# Side-chain chemistry at the surface of a YwqK family antitoxin

The binding site on this bacterial antitoxin, a member of the YwqK family of toxin-antitoxin systems, combines tyrosine-rich strands with scattered acidic and basic side chains. A binder must cover nonpolar surface while accommodating charges of both signs. The starting design is a 63-residue minibinder with two helices joined by a loop. All structures and binding effects described here are computed rather than measured.

Target sequence: MVTNLKRPAIMKGYIFLAMLVLMSCGKEVIITEEEIKPDMYYVRNDVDPFTGTCKVVFSDTNLLKEKFQFRKGILEGEAAAYYHGGNLRWKGHYKNGSCAGKWEYWDQHGNKVIEANYSNDTLTGPYYSWYSNGLMKEKGQFCQNSRTGRWISYNETGQVISETIY

Starting binder sequence: MKLSKEEKKIILEILNEALFEEYLEWRKKVDESDEDGATAYLSFAFAAKKAIYKKMMKKVENA

A model of the two together, with the target as the first chain:
Amino acid sequence: MVTNLKRPAIMKGYIFLAMLVLMSCGKEVIITEEEIKPDMYYVRNDVDPFTGTCKVVFSDTNLLKEKFQFRKGILEGEAAAYYHGGNLRWKGHYKNGSCAGKWEYWDQHGNKVIEANYSNDTLTGPYYSWYSNGLMKEKGQFCQNSRTGRWISYNETGQVISETIY
Amino acid sequence: MKLSKEEKKIILEILNEALFEEYLEWRKKVDESDEDGATAYLSFAFAAKKAIYKKMMKKVENA
């Protein structure tokens, strides 16, 4: 069991480092939400920044809520989150701390809802969304968080209901 | 802009703490949502904020 790592200014860094040393056999750390530390987004570890997998569990069930990979204290690699029921909520990748590549999102019933693409935390590339019946709801693409090109929206029976050029 | 090593460290710590507060707010909003697609749209907004913070941090590192 890992200790509580709330974000007060000074002493929580020592607790996280101690957990890394004690729990890094096999390069994996398991924490609760209350134990998430500020340095998950930028390396501020002056001793030995973590490389490995961090698993966050629901505090009430200890079942997997999220998993992240780190390289020298920076988010790098596959990431995923889950609903209480165990279904995927989202999955994607980080590169040097930023969302990169394809990110996928589901509802709690296991239906894929959105697929988007990032470059350095900005939406860039294809975008798709779906109705819970599995039919396309909307598709298009982004450039630097702005819609670009042809965007098509559909109704729940698969018929086009709008088309916009950006 | 000229920054000492110690000044860079302090500013980067402040920026990282601010980004962490945004991350906690994003987690709270996502955990409270039950609408289809809300997780994605909230995540898009947070990613845009994170990009701004990371750009600022890079400028500080290069100062």

Each design is made from, and compared with, the current lead, which is initially the starting binder. Replacements are always in the binder.

## 1. E13D and K54N

E13, in helix 1, has no persistent target contact, while K54, in helix 2, hydrogen-bonds to the backbone of target N96. In the E13D/K54N variant, predicted recognition is much poorer than in the current lead. Neither new residue holds a contact, and the binder sits differently. Asparagine may be too short to reach N96, although the replacements are not separated.

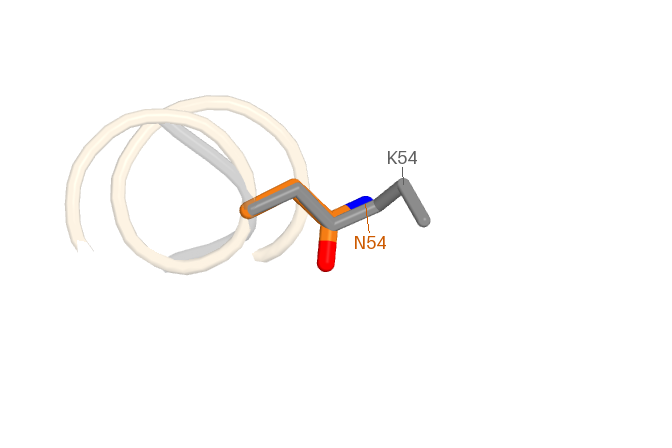
K54N, with the old binder overlaid on the new pose and no target residue near enough to draw; close-ups show old side chains gray, new ones orange and target residues blue. Only one of the repeated predictions is pictured each time, with dashes for its possible hydrogen bonds; the text counts only contacts that most of the models share.

## 2. L19V and K50L

L19 grazes target Y41, and K50 forms a salt bridge with target D121 and a hydrogen bond to the G97 backbone. The predicted outcome of L19V/K50L is a large loss of affinity. No reliable binding geometry emerges. Leucine can make neither polar interaction, which plausibly contributes.

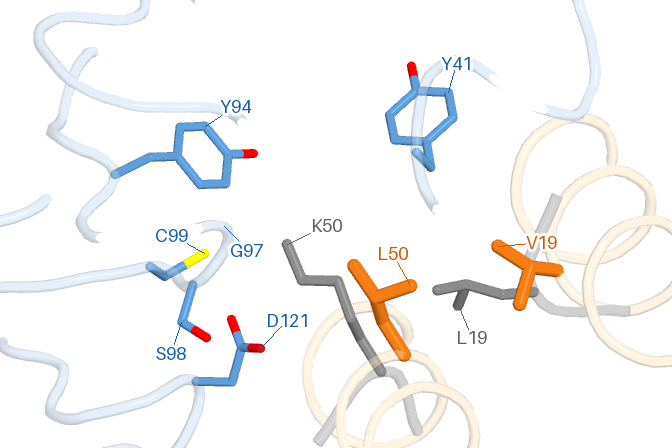
K50L and L19V, with target Y41, G97 and D121.

## 3. A40V

A40, in helix 2, rests against target Y105 and I114. With A40V, predicted affinity falls steeply. The binder's placement becomes uncertain, suggesting that a branched side chain crowds a space suited to a methyl group.

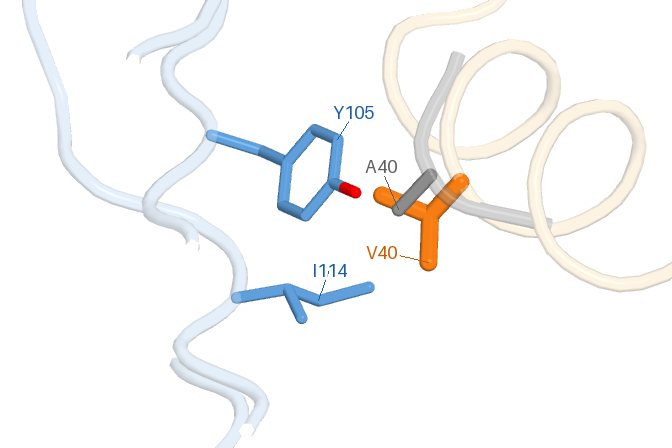
A40V beside target Y105 and I114.

## 4. K9P and D31E

In helix 1, K9 makes no lasting contact, while D31 pairs with target K65 near the like-charged E33. On this prediction, K9P/D31E would leave binding about the same. Glutamate keeps both charge relationships, as its shared carboxylate would suggest. P9 gains a backbone hydrogen bond to target R44, while binder Y23 loses target I36. The pair is not retained.

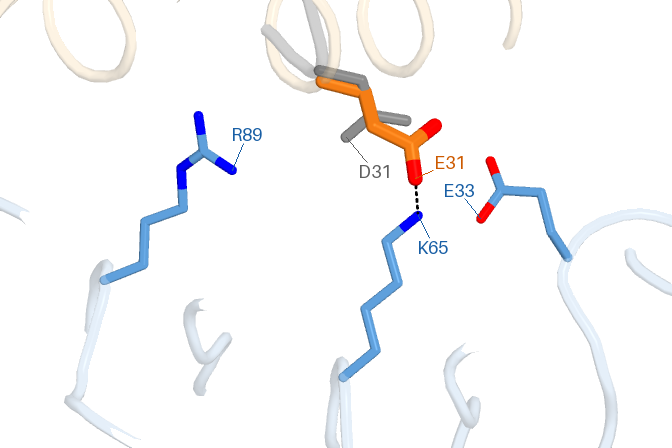
D31E with target E33, K65 and R89.

## 5. K50R

K50 links helix 2 to target D121 and the G97 backbone. K50R is predicted to strengthen binding, and this design becomes the current lead. Arginine keeps the packing and salt bridge with D121, although the G97 bond disappears, as does packing between binder N16 and target Y42. Its broad guanidinium group may engage the carboxylate better, but the contacts alone do not explain the gain.

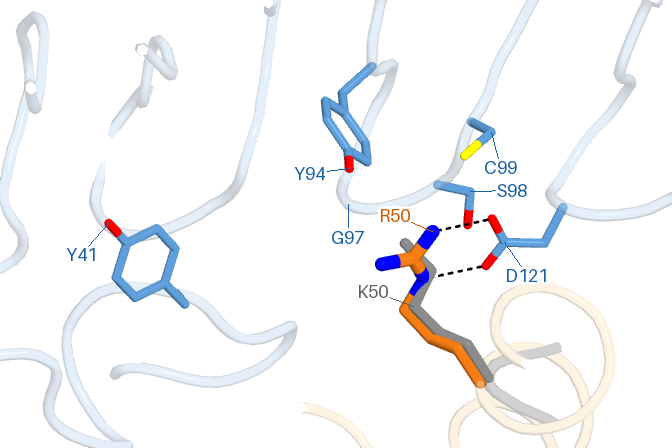
K50R with target Y94, G97 and D121.

## 6. Y23R

In the current lead, Y23 of helix 1 lies against target Y42. With Y23R in place, predicted binding is far weaker. No dependable complex is modelled, perhaps because a flexible cation substitutes poorly for an aromatic ring here.

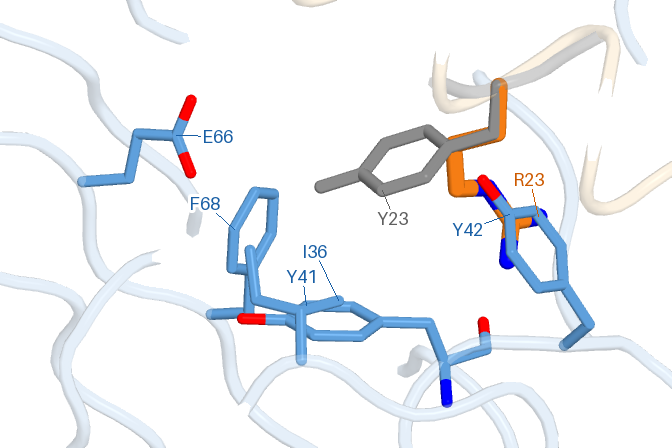
Y23R overlaid on the earlier pose, near target I36, Y41 and Y42.

## 7. R27M and A40G

R27, in helix 1, forms salt bridges with target E33 and E66 and touches I36, close to the positive K65. A40 meets target Y105 and I114. In the R27M/A40G variant, predicted recognition is much poorer. The pose is unresolved, and either replacement could be responsible: methionine removes the charge, while glycine removes a packing methyl and tends to destabilize helices.

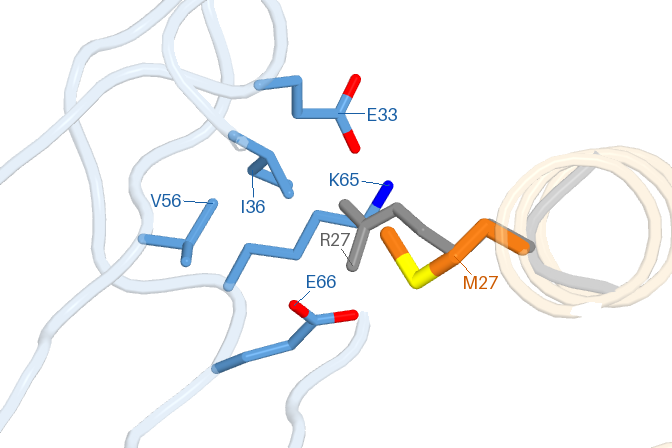
R27M overlaid on the earlier pose, with target E33, I36, K65 and E66.

## 8. D36R

D36, in the binder's loop, lies near the like-charged target D107. The predicted outcome of D36R is essentially unchanged affinity, so it is not adopted. Arginine nevertheless forms a salt bridge with D107, hydrogen-bonds to the target backbone at K112, W130 and Y131, and packs against V113, Y131 and S132. Binder K54 also gains the target G97 backbone. The cost of ordering and desolvating arginine may offset these additions.

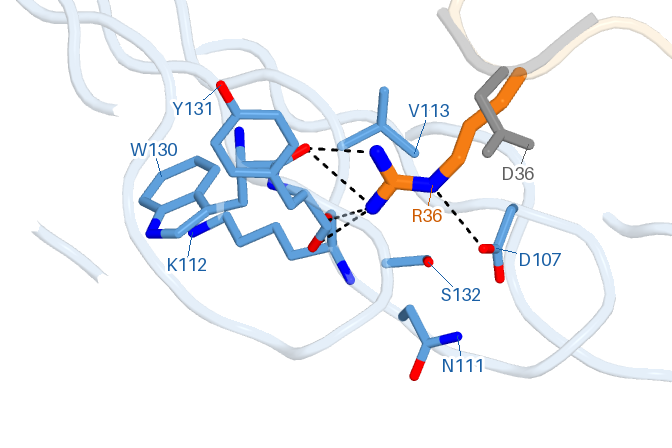
D36R among target D107, K112, V113, W130, Y131 and S132.

## 9. F20L and R50A

F20, in helix 1, covers target I36, K37 and P38, while R50 pairs with target D121. With F20L/R50A, predicted affinity falls sharply. No convincing pose remains. Shrinking the hydrophobic contact and deleting the salt bridge could each contribute.

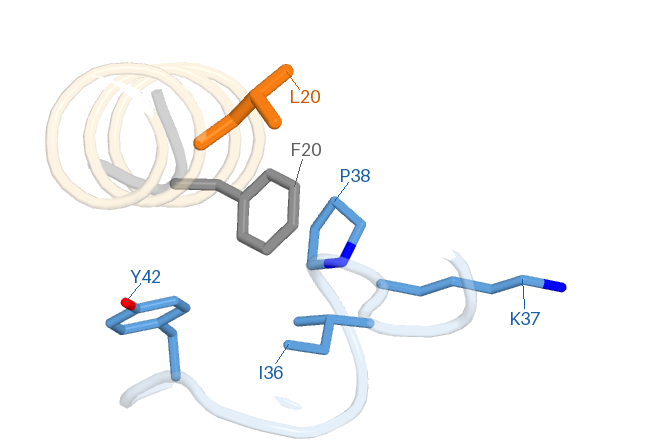
F20L overlaid on the earlier pose, against target I36, K37 and P38.

## 10. F46L

F46, in helix 2, packs against target Y42. On this prediction, F46L would make binding much weaker. The binder has no well-defined placement. Since leucine is also hydrophobic, the ring's size or shape probably matters, whether for meeting Y42 or for supporting the binder's fold.

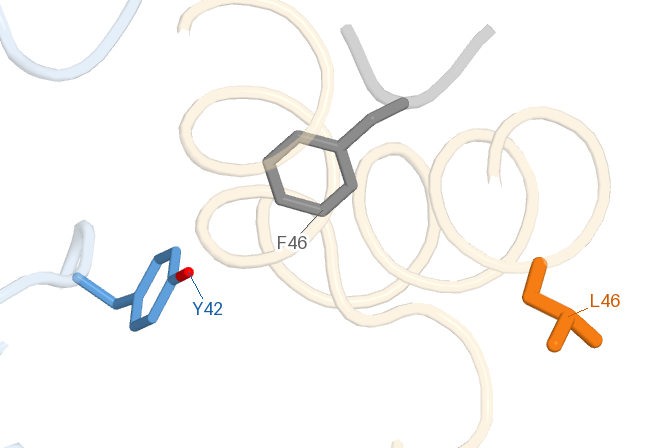
F46L overlaid on the earlier pose, beside target Y42.

## 11. A47Y

A47, in helix 2, touches target Y118 and D121. A47Y is predicted to weaken binding. Tyrosine hydrogen-bonds to target Y94 and packs against C99 and Y118, while binder R50 and K54 gain polar contacts. However, binder F44 loses target Y118, and K54 loses the N96 backbone, so the ring seems to fit at its neighbours' expense.

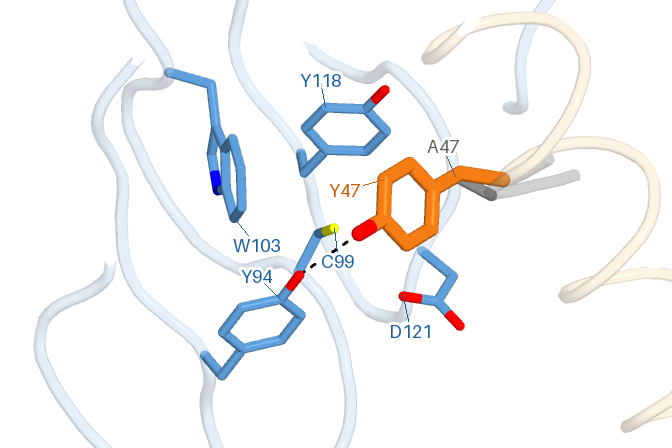
A47Y with target Y94, C99, Y118 and D121.

## 12. R27L

R27 bridges target E33 and E66 while lying against I36. With R27L in place, predicted binding is far weaker than for the current lead. No trustworthy pose is found. Leucine offers nonpolar surface but cannot pair with the glutamates, so this isolated replacement points to a need for charge.

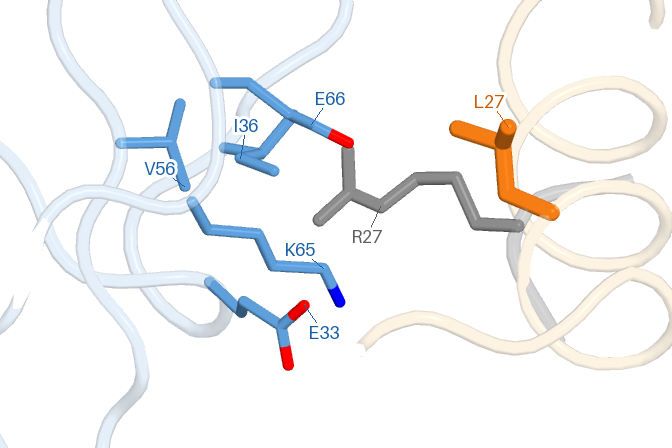
R27L overlaid on the earlier pose, with target E33, I36 and E66.

## 13. F44M and K54P

F44, in helix 2, sits among target Y105, A116, Y118, L123 and Y127, while K54 hydrogen-bonds to target S98 and the N96 backbone. In the F44M/K54P variant, predicted recognition is much poorer. The complex is poorly defined. Methionine may fill the patch incompletely, and proline both removes a hydrogen-bond donor and may distort the helix.

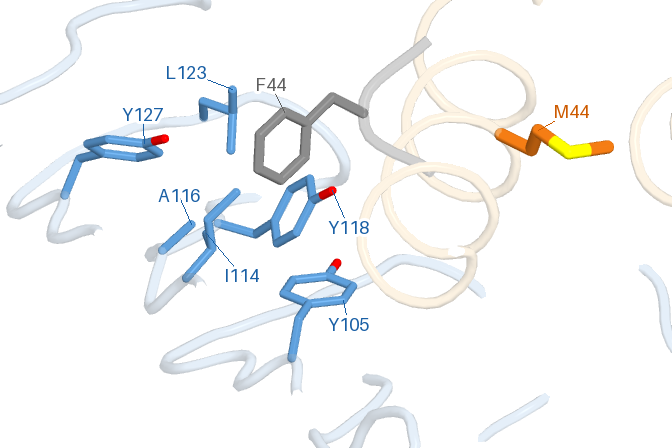
F44M overlaid on the earlier pose, among target Y105, A116, Y118, L123 and Y127.

## 14. F20H and R50L

F20 lies across target I36, K37 and P38, and R50 engages target D121. The predicted outcome of F20H/R50L is a severe loss of affinity. The binding geometry is unreliable. A more polar ring and a lost salt bridge are both plausible causes.

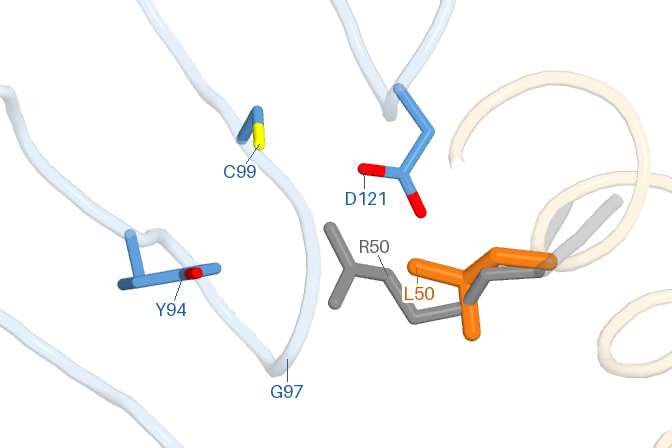
R50L overlaid on the earlier pose, near target Y94, G97 and D121.

## 15. L12P and L19Q

In helix 1, L12 brushes target R44 and L19 contacts target Y42. With L12P/L19Q, predicted affinity falls greatly. No credible placement results. Proline may break the helix, while glutamine makes a hydrophobic contact polar.

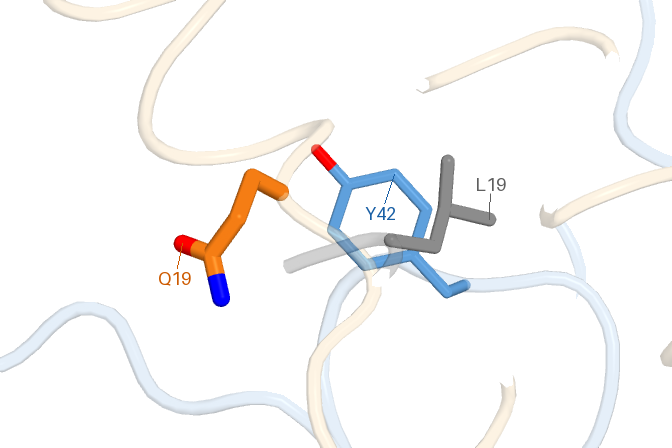
L19Q overlaid on the earlier pose, beside target Y42.

## 16. A40I and K54W

A40 faces target Y105 and I114, and K54 bonds to target N96 and S98. On this prediction, A40I/K54W would make binding much weaker. The pose is uncertain. Isoleucine probably crowds the site as valine seems to, although tryptophan's bulk and lack of charge could also matter.

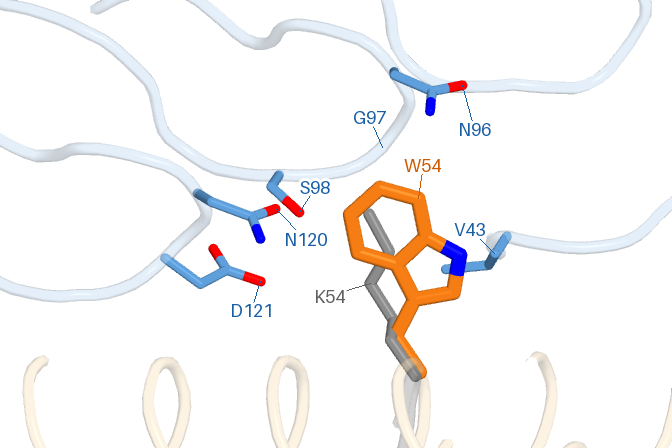
K54W overlaid on the earlier pose, near target N96, G97, S98 and D121.

## 17. A47L

The methyl group of A47 meets target Y118 and D121. A47L is predicted to weaken binding greatly. Leucine keeps these contacts and adds target C99, while binder K54 trades the target N96 backbone for a salt bridge with D121. Binder S33 and S43 lose target R89 and Y105, respectively. Added bulk may shift the helix, though size alone cannot explain why the larger tyrosine costs less.

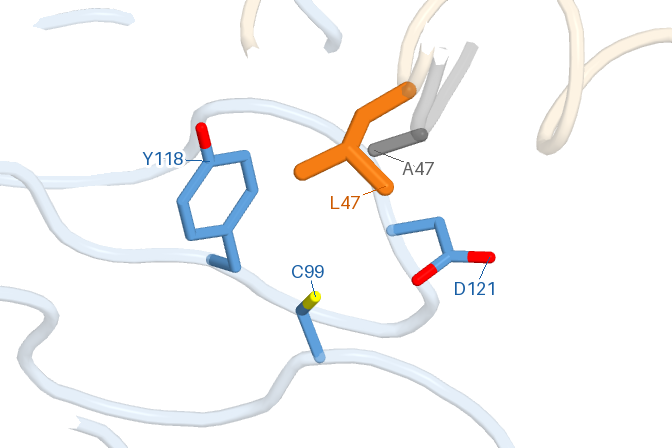
A47L against target C99, Y118 and D121.

## 18. F20Y and F44M

F20 covers target I36, K37 and P38, while F44 occupies the target patch around Y105 and Y118. With F20Y/F44M in place, predicted binding is far weaker. Y20 keeps only P38 and adds a backbone hydrogen bond to target Y42, while M44 retains only target L123 and Y127. Reduced packing at both positions is a likely cause, though their shares are unknown.

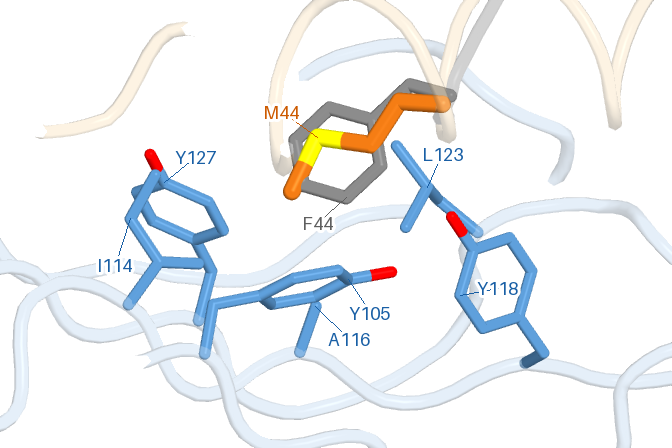
F44M with target Y105, Y118, L123 and Y127.

## 19. E17K and D36R

E17, in helix 1, has no persistent contact, and D36 lies near the acidic target D107. In the E17K/D36R variant, predicted recognition improves, making this the current lead. R36 again pairs with D107, bonds to the target backbone at K112, W130 and Y131, and packs against V113, Y131 and S132. Binder K54 gains target G97, while K17 holds no contact. Because D36R alone is neutral, the gain seems to require E17K, perhaps through long-range electrostatics or helix stability. The contacts do not explain it.

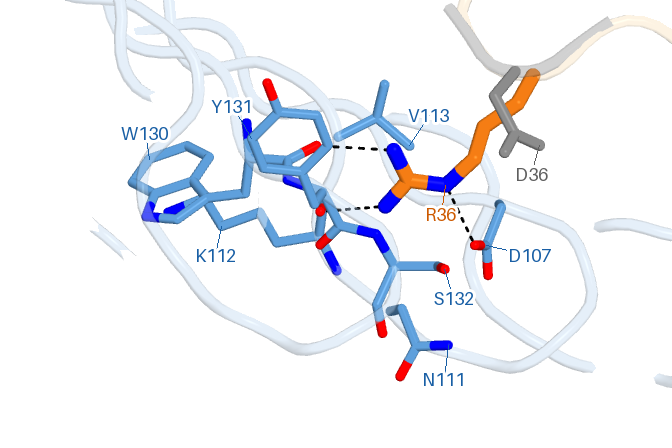
D36R with target D107, K112, V113, W130, Y131 and S132.

## What the target asks of a binder

The best design overall carries E17K, D36R and K50R. It has a confidently modelled interface and is predicted to bind far better than the starting binder.

Final binder sequence: MKLSKEEKKIILEILNKALFEEYLEWRKKVDESDERGATAYLSFAFAAKRAIYKKMMKKVENA

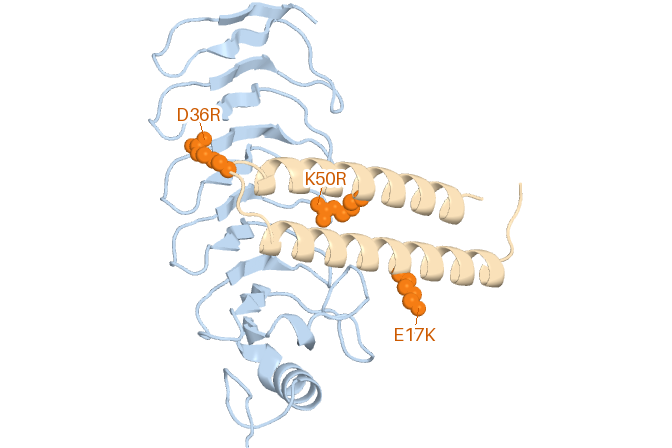
The final complex, with the target pale blue, the binder pale orange and side chains that differ from the start as orange spheres.

The predictions favor aromatic residues at binder positions 23 and 46, which meet target Y42 in the earlier lead. They also support keeping F20 over target I36 to P38 and F44 in the tyrosine-lined patch, although these two are only replaced in pairs. Alanine is preferred at 40 and 47, where the helix approaches target Y105 and Y118.

Around this packing, the predictions favor R27 opposite target E33 and E66, R50 opposite D121, and R36 opposite D107 when accompanied by K17. The best design also keeps an acid at 31 for target K65 and lysine at 54 for the target loop from N96 to S98. The changes to avoid are enlarging the close-packed alanines, removing the aromatic rings and exchanging salt-bridging cations for nonpolar residues.